Nanobody variants against a fluoroacetyl-CoA-specific thioesterase-like protein

The target is a fluoroacetyl-CoA-specific thioesterase-like domain-containing protein from Actinomycetota.

Target sequence: MKSPEEVIGTVGLTVMTVRAGDTSVAMGIGDLPIVSQSHLMSLMEHAAIISMDEHLDPDESTIPISFEMITLSPASIGAELNGISRCIEVENRELTFECEVYEGERQVAAAMIKRSAVERVSFLARTAAQSLISEN

Starting nanobody, numbered sequentially along the chain: QVQLQESGGGSVQAGGSLRLSCVASGSIFVILRMDWYRQAPGKQRELVAGIWWTGTTRYGDFVKGRFTISRDNAKNTVYLQMDSLKPEDTAVYYCAAKGVGRRGSSVNYWGHGTQVTVSS

The two are predicted to dock like this:
Amino acid sequence: MKSPEEVIGTVGLTVMTVRAGDTSVAMGIGDLPIVSQSHLMSLMEHAAIISMDEHLDPDESTIPISFEMITLSPASIGAELNGISRCIEVENRELTFECEVYEGERQVAAAMIKRSAVERVSFLARTAAQSLISEN
Amino acid sequence: QVQLQESGGGSVQAGGSLRLSCVASGSIFVILRMDWYRQAPGKQRELVAGIWWTGTTRYGDFVKGRFTISRDNAKNTVYLQMDSLKPEDTAVYYCAAKGVGRRGSSVNYWGHGTQVTVSS
């Protein structure tokens, strides 16, 4: 991973159009045809991942650590949503992102997301080993 | 309308302490972040401290652990405890807030500022 000076301030951008399957009602977590909170979070997580595309080493990835989210306005089927995530802090291998979702000028959501940089191969090997231990 | 009102500024000798307060008043808004900025004569305005709606905080590099930002969500108030004050901390301190306004747009609010003077 590049130095904190190079990583802090990086921005990622994503776009989605709300489809019927992206709604709270379609997901069974409400009865309204508005974009689900989980899809809003996915949009912001994708933007955070994109912001790191040129700042990770080839053998690195990031994993989610935590998220805190507030929904500020609903969005209907057909809405075009823009997700924006900015890295605001790097501590060791932990990255903190300030995240927002907009429909035009109207803010739909805000989040604070933490992700950690990991070495891909060793992380997956440890995960597999945990499963073998549990079965014993 | 949202109004920000700073208090707690004044004069103090080097090594002393001050506690600034900023009260946000008005109706029908969500505040996502509250910040303290400062500006000394002939210098650019600079971030002192900020606190997000999640409780996440940030500090300007010059703070070096001397200042602490905190908040009382029930009162829409943010505090800046300033310890070990130096003459270099002499400035006008401004409260700022980022929120979501009635029209759904992000809106920035600024207080009028409070003078902090630190003498040798």

All structures and changes in binding described here are computational predictions, not measurements.

The first variant, W53I in CDR2, is expected to reduce affinity sharply. In the starting design, which serves as the baseline, Trp53 lies against the target's Glu68, Met69, Ile70, Ala110 and Ala111. With isoleucine, the model finds no reliable binding position. A compact, branched side chain probably cannot cover the stretch of strands that the broad indole ring spans.

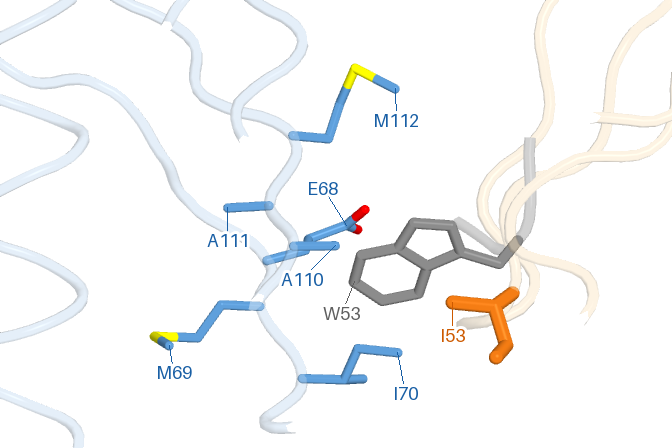
W53I beside target Glu68, Met69, Ile70 and Ala110 to Met112, with the old side chain gray, the new one orange and target residues blue. These views use one predicted model apiece and draw its polar contacts as dashes; only those that persist from model to model count as bonds in the text.

R33F, in CDR1, is predicted to be deleterious. Arg33 forms a salt bridge with the target's Glu98, which phenylalanine only grazes. Elsewhere, the nanobody's Trp53 loses target Ala110 and its Ser106 loses a hydrogen bond to target Tyr102. New contacts from its Lys98 to Tyr102 and its Val100 to target Leu72 apparently do not compensate. An uncharged ring seems a poor neighbor for the glutamate, and the mutation is dropped.

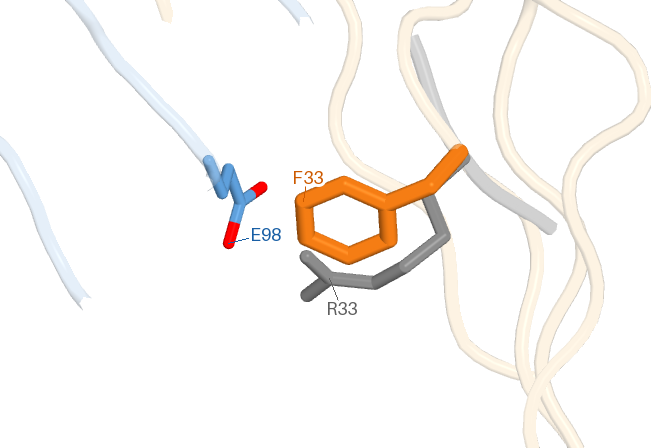
R33F with target Glu98.

For T54K, the model expects a large loss of affinity. Thr54, in CDR2, rests against the target's Glu68. Lysine might seem a natural partner for that acid, yet the variant has no dependable pose. The site may suit the short, branched shape of threonine more than a long charged chain.

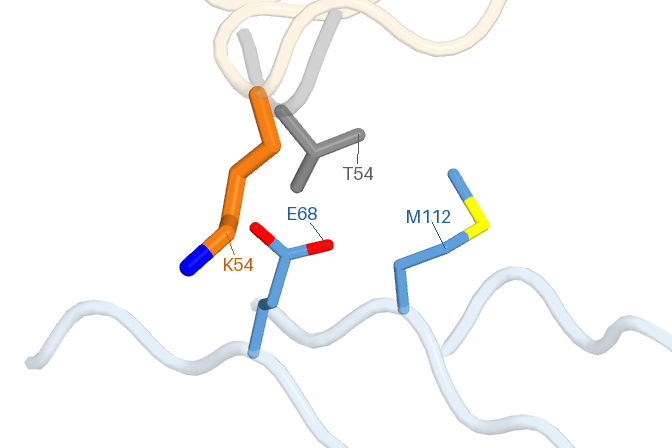
T54K, laid onto the earlier design's pose, with target Glu68 and Met112.

S106I, in CDR3, is expected to enhance affinity. Ser106 hydrogen-bonds to the target's Tyr102 and Gln107, whereas isoleucine makes packing contacts with both, and the nanobody's Val100 gains contact with target Leu72. Covering the tyrosine with a nonpolar group may be worth more than hydrogen bonds that water could also supply. This variant becomes the baseline.

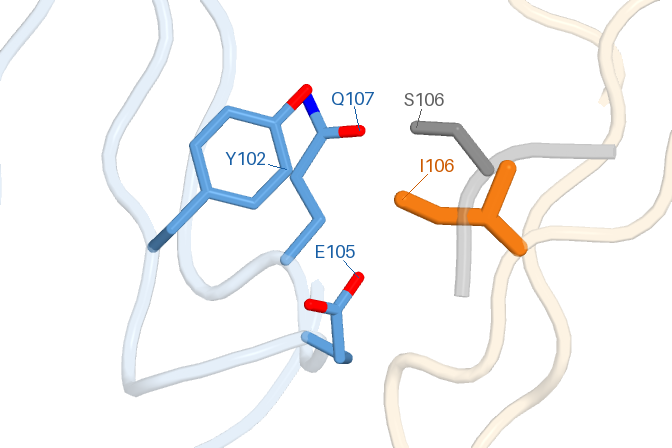
S106I with target Tyr102, Glu105 and Gln107.

T54S is predicted to be strongly deleterious. In the new baseline, Thr54 touches the target's Met112 as well as Glu68. Serine keeps the hydroxyl and lacks only a methyl group, yet the nanobody no longer docks convincingly. Together with the lysine result, this suggests that threonine's precise shape matters, for packing or for holding the loop in place.

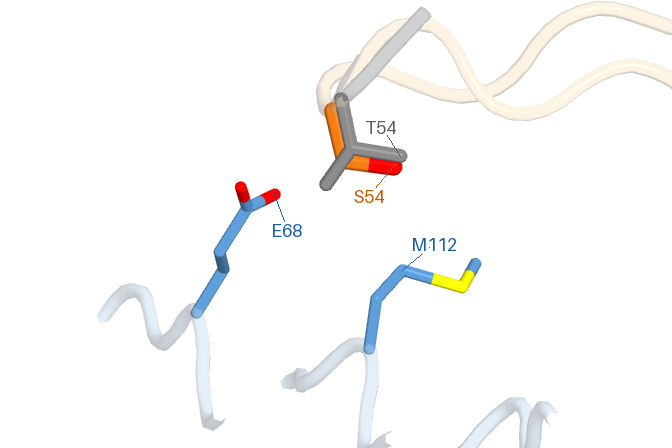
T54S with target Glu68 and Met112.

Combining R33S with G101V is expected to reduce affinity greatly. Serine cannot reproduce the salt bridge from Arg33 to target Glu98. Valine adds bulk and restricts the CDR3 backbone where Gly101 only brushes target Leu72. No trustworthy complex emerges, and either mutation or both could be responsible, so neither is kept.

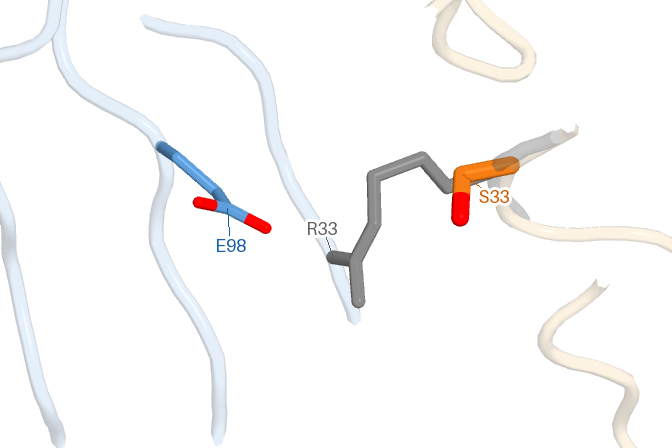
R33S, laid onto the earlier design's pose, with target Glu98.

R103T is predicted to be neutral. Arg103, in CDR3, makes only glancing contact with the target's Ser73 and Arg106, and threonine does the same. The position appears to sit at the rim of the interface, where length and charge count for little. The baseline keeps arginine.

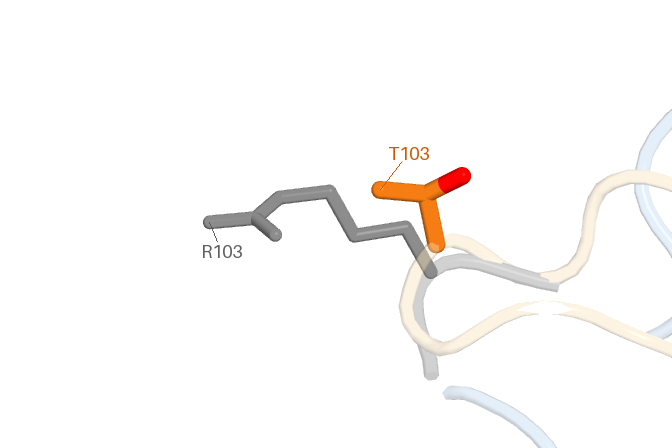
R103T, with no target residue close enough to be drawn.

With W52H, predicted affinity falls steeply. Trp52, in CDR2, lies against the target's Ile88, Glu98 and Met112 and also hydrogen-bonds to Glu98. Histidine offers a ring and a hydrogen-bond donor, but the model cannot place this variant with confidence. The smaller, more polar ring probably fails to cover the nonpolar residues while also reaching the acid.

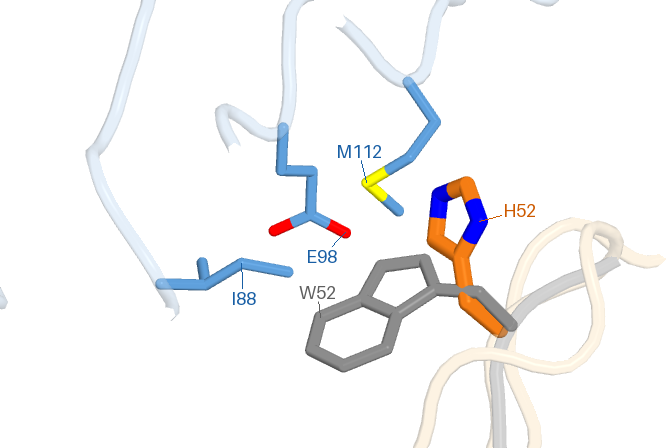
W52H with target Ile88, Glu98 and Met112.

W52G is also predicted to be highly deleterious. Removing the side chain gives up the packing on target Ile88 and Met112 along with the hydrogen bond to Glu98, and leaves no settled pose. Glycine may loosen the loop as well. Both substitutions point to Trp52 as an anchor.

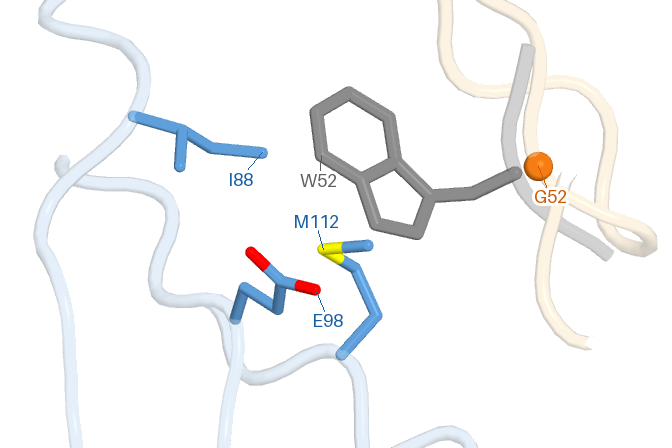
W52G, laid onto the earlier design's pose, with target Ile88, Glu98 and Met112.

The pair W53F and K98R is expected to reduce affinity severely. Phenylalanine shrinks the ring that spans target Glu68 to Ile70, Ala110 and Ala111. In CDR3, arginine keeps the charge but alters the geometry of Lys98, which in the baseline forms a salt bridge with target Glu100 and hydrogen bonds with Tyr102 and Gln107. The variant has no reliable pose, and this result alone cannot apportion the loss.

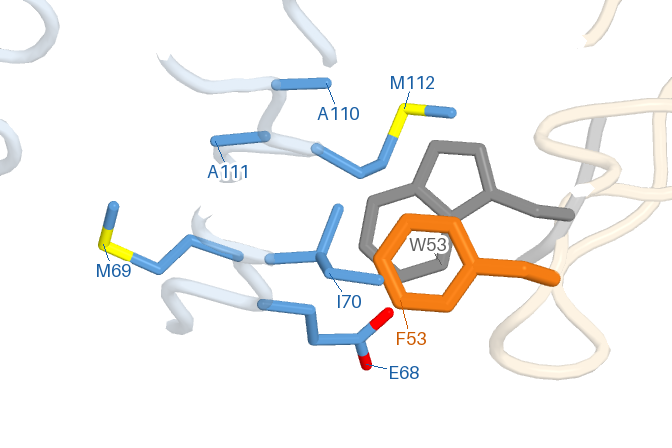
W53F with target Glu68, Met69, Ile70, Ala110, Ala111 and Met112.

T54R with R103P is likewise predicted to be strongly deleterious. Thr54's contacts with target Glu68 and Met112 and Arg103's faint ones with target Ser73 and Arg106 give way to an uncertain placement of the whole nanobody. The earlier single mutations make position 54 the likelier cause, but proline could also distort CDR3, and the two effects cannot be separated.

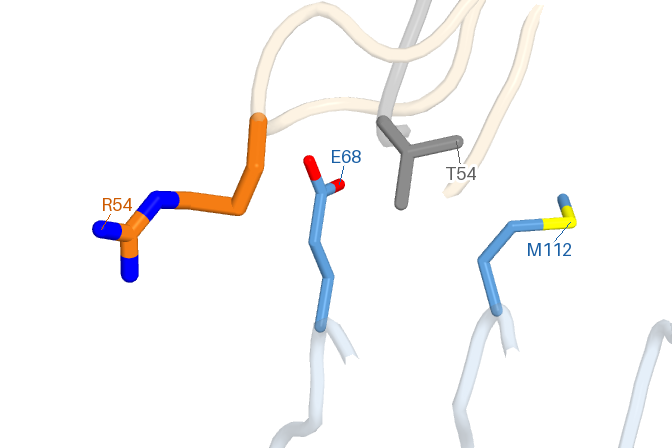
T54R with target Glu68 and Met112.

F29H, in CDR1, is expected to leave affinity about the same. Phe29 leans on the target's Leu72, while histidine only skims it, and the nanobody's Val100 picks up contact with target Gln107. Either the phenylalanine contributes little or the new contact offsets its loss. Phe29 stays in the baseline.

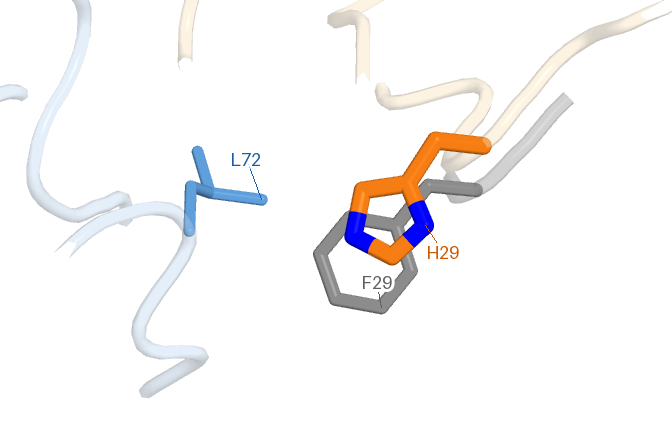
F29H with target Leu72.

A large drop in affinity is predicted for W53L. Leucine replaces the indole that covers target Glu68, Met69, Ile70, Ala110 and Ala111, and, as with isoleucine, no credible pose results. Hydrophobicity alone does not appear to satisfy this patch, which probably needs a wide, flat surface.

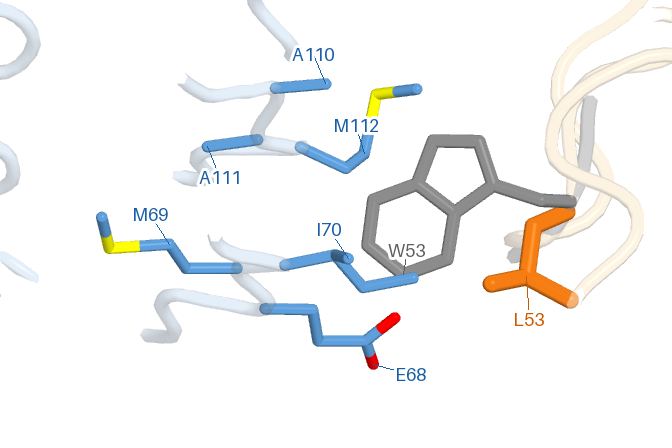
W53L with target Glu68, Met69, Ile70, Ala110, Ala111 and Met112.

R33Y is expected to reduce affinity drastically. The salt bridge from Arg33 to target Glu98 is lost, and although the tyrosine hydroxyl could in principle bond to that acid, the model finds no convincing complex. Every uncharged replacement so far has accompanied a predicted loss, which suggests that positive charge is useful here.

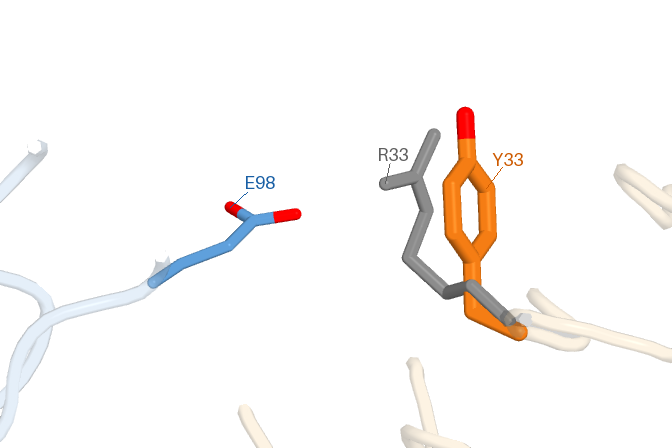
R33Y, laid onto the earlier design's pose, with target Glu98.

On its own, W53F is predicted to be strongly deleterious. Phenylalanine retains contact with target Met69, Ile70, Ala110 and Ala111 but loses Glu68, and the nanobody's Thr56 comes away from target Met112. Even an aromatic substitute seems too small to seat CDR2 fully. This mutation could account for the earlier result with K98R, so the effect of that arginine remains unknown.

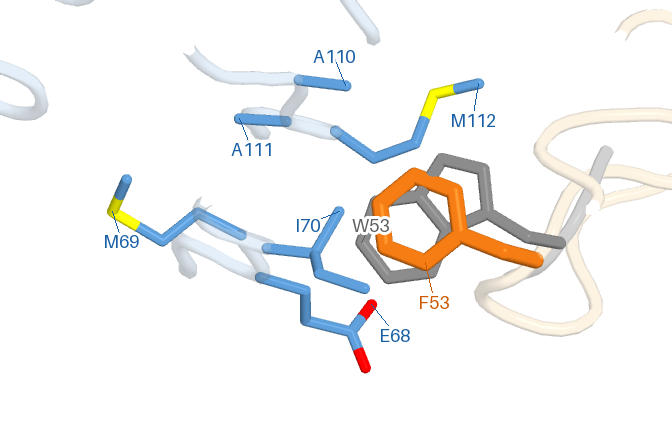
W53F alone, with target Glu68, Met69, Ile70, Ala110, Ala111 and Met112.

R33K together with I106V is predicted to be beneficial. Lys33 has no persistent target contact in place of arginine's salt bridge to Glu98. Val106 only brushes target Tyr102, Glu105 and Gln107, whereas isoleucine sat against Tyr102 and Gln107. Meanwhile, the nanobody's Arg58 gains packing against target Ile88 and a hydrogen bond to its backbone.

The mutated residues' own contacts do not explain the gain, and neither mutation can be credited alone. The salt bridge appears dispensable in this setting, though lysine's retained charge may still suit the acidic surface. Both mutations enter the baseline.

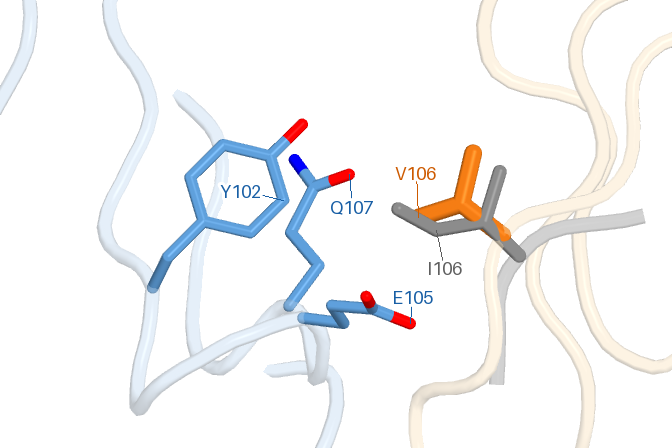
I106V with target Tyr102, Glu105 and Gln107.

R103Q is expected to have a neutral effect on affinity. Glutamine, like arginine, lies at the fringe of target Ser73 and Arg106. The nanobody's Arg58 loses its contacts with target Ile88 at no evident cost, which casts doubt on them as the source of the previous gain. The mutation is not carried forward.

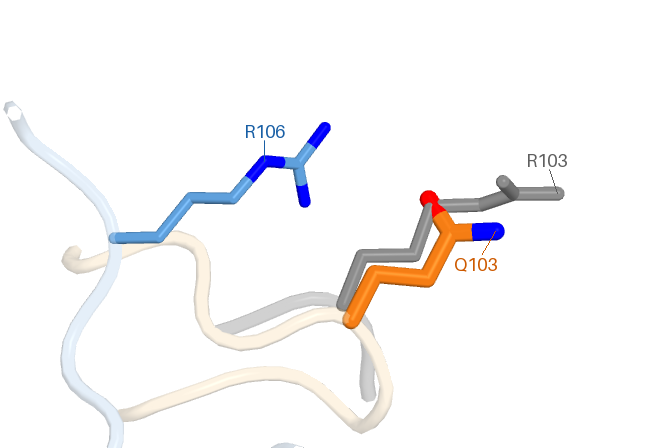
R103Q with target Arg106.

The best design overall differs from the start by R33K and S106V, the latter reached by way of isoleucine. It is predicted to bind better than the starting nanobody, and its modelled interface is moderately confident.

Final sequence: QVQLQESGGGSVQAGGSLRLSCVASGSIFVILKMDWYRQAPGKQRELVAGIWWTGTTRYGDFVKGRFTISRDNAKNTVYLQMDSLKPEDTAVYYCAAKGVGRRGSVVNYWGHGTQVTVSS

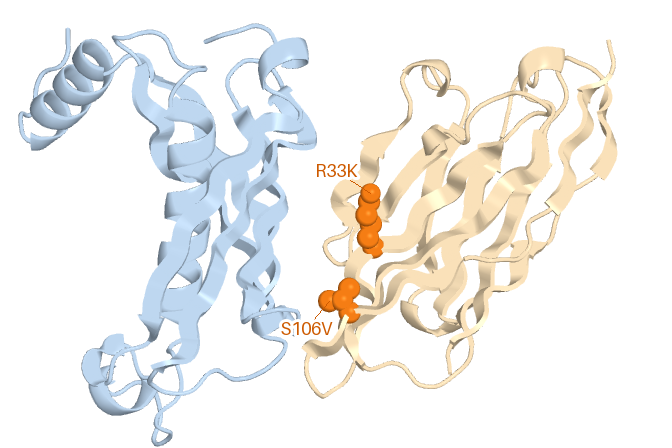
The final complex, with the target pale blue, the nanobody pale orange and side chains that differ from the start as orange spheres.

The predictions favor a binder that covers this target's strands with two large aromatic side chains from CDR2. Trp52 combines packing on target Ile88 and Met112 with a hydrogen bond to Glu98, and Trp53 spans target Glu68 to Ile70, Ala110 and Ala111. Beside them, Thr54 supplies a short, branched side chain against target Glu68 and Met112. Smaller residues at 52 or 53, and serine or long basic residues at 54, are best avoided.

At nanobody position 33, the predictions favor a positive charge over an aromatic ring, even without a steady salt bridge. At 106 they favor a branched nonpolar residue near target Tyr102 and Gln107, although valine is supported only in combination with Lys33. Position 103 tolerates threonine or glutamine and position 29 tolerates histidine, with no predicted gain.

The rest of the modelled interface has not been tested by single mutations. The nanobody's Lys98 pairs with target Glu100 and hydrogen-bonds to Tyr102 and Gln107, and its Gly104 makes a backbone-to-backbone hydrogen bond with Gln107. Its Val30 and Val100 meet target Leu72, Leu32 meets Ala110, and Thr56 meets Met112. These contacts are reasonable to preserve, but the predictions argue most firmly for leaving Trp52, Trp53 and Thr54 intact.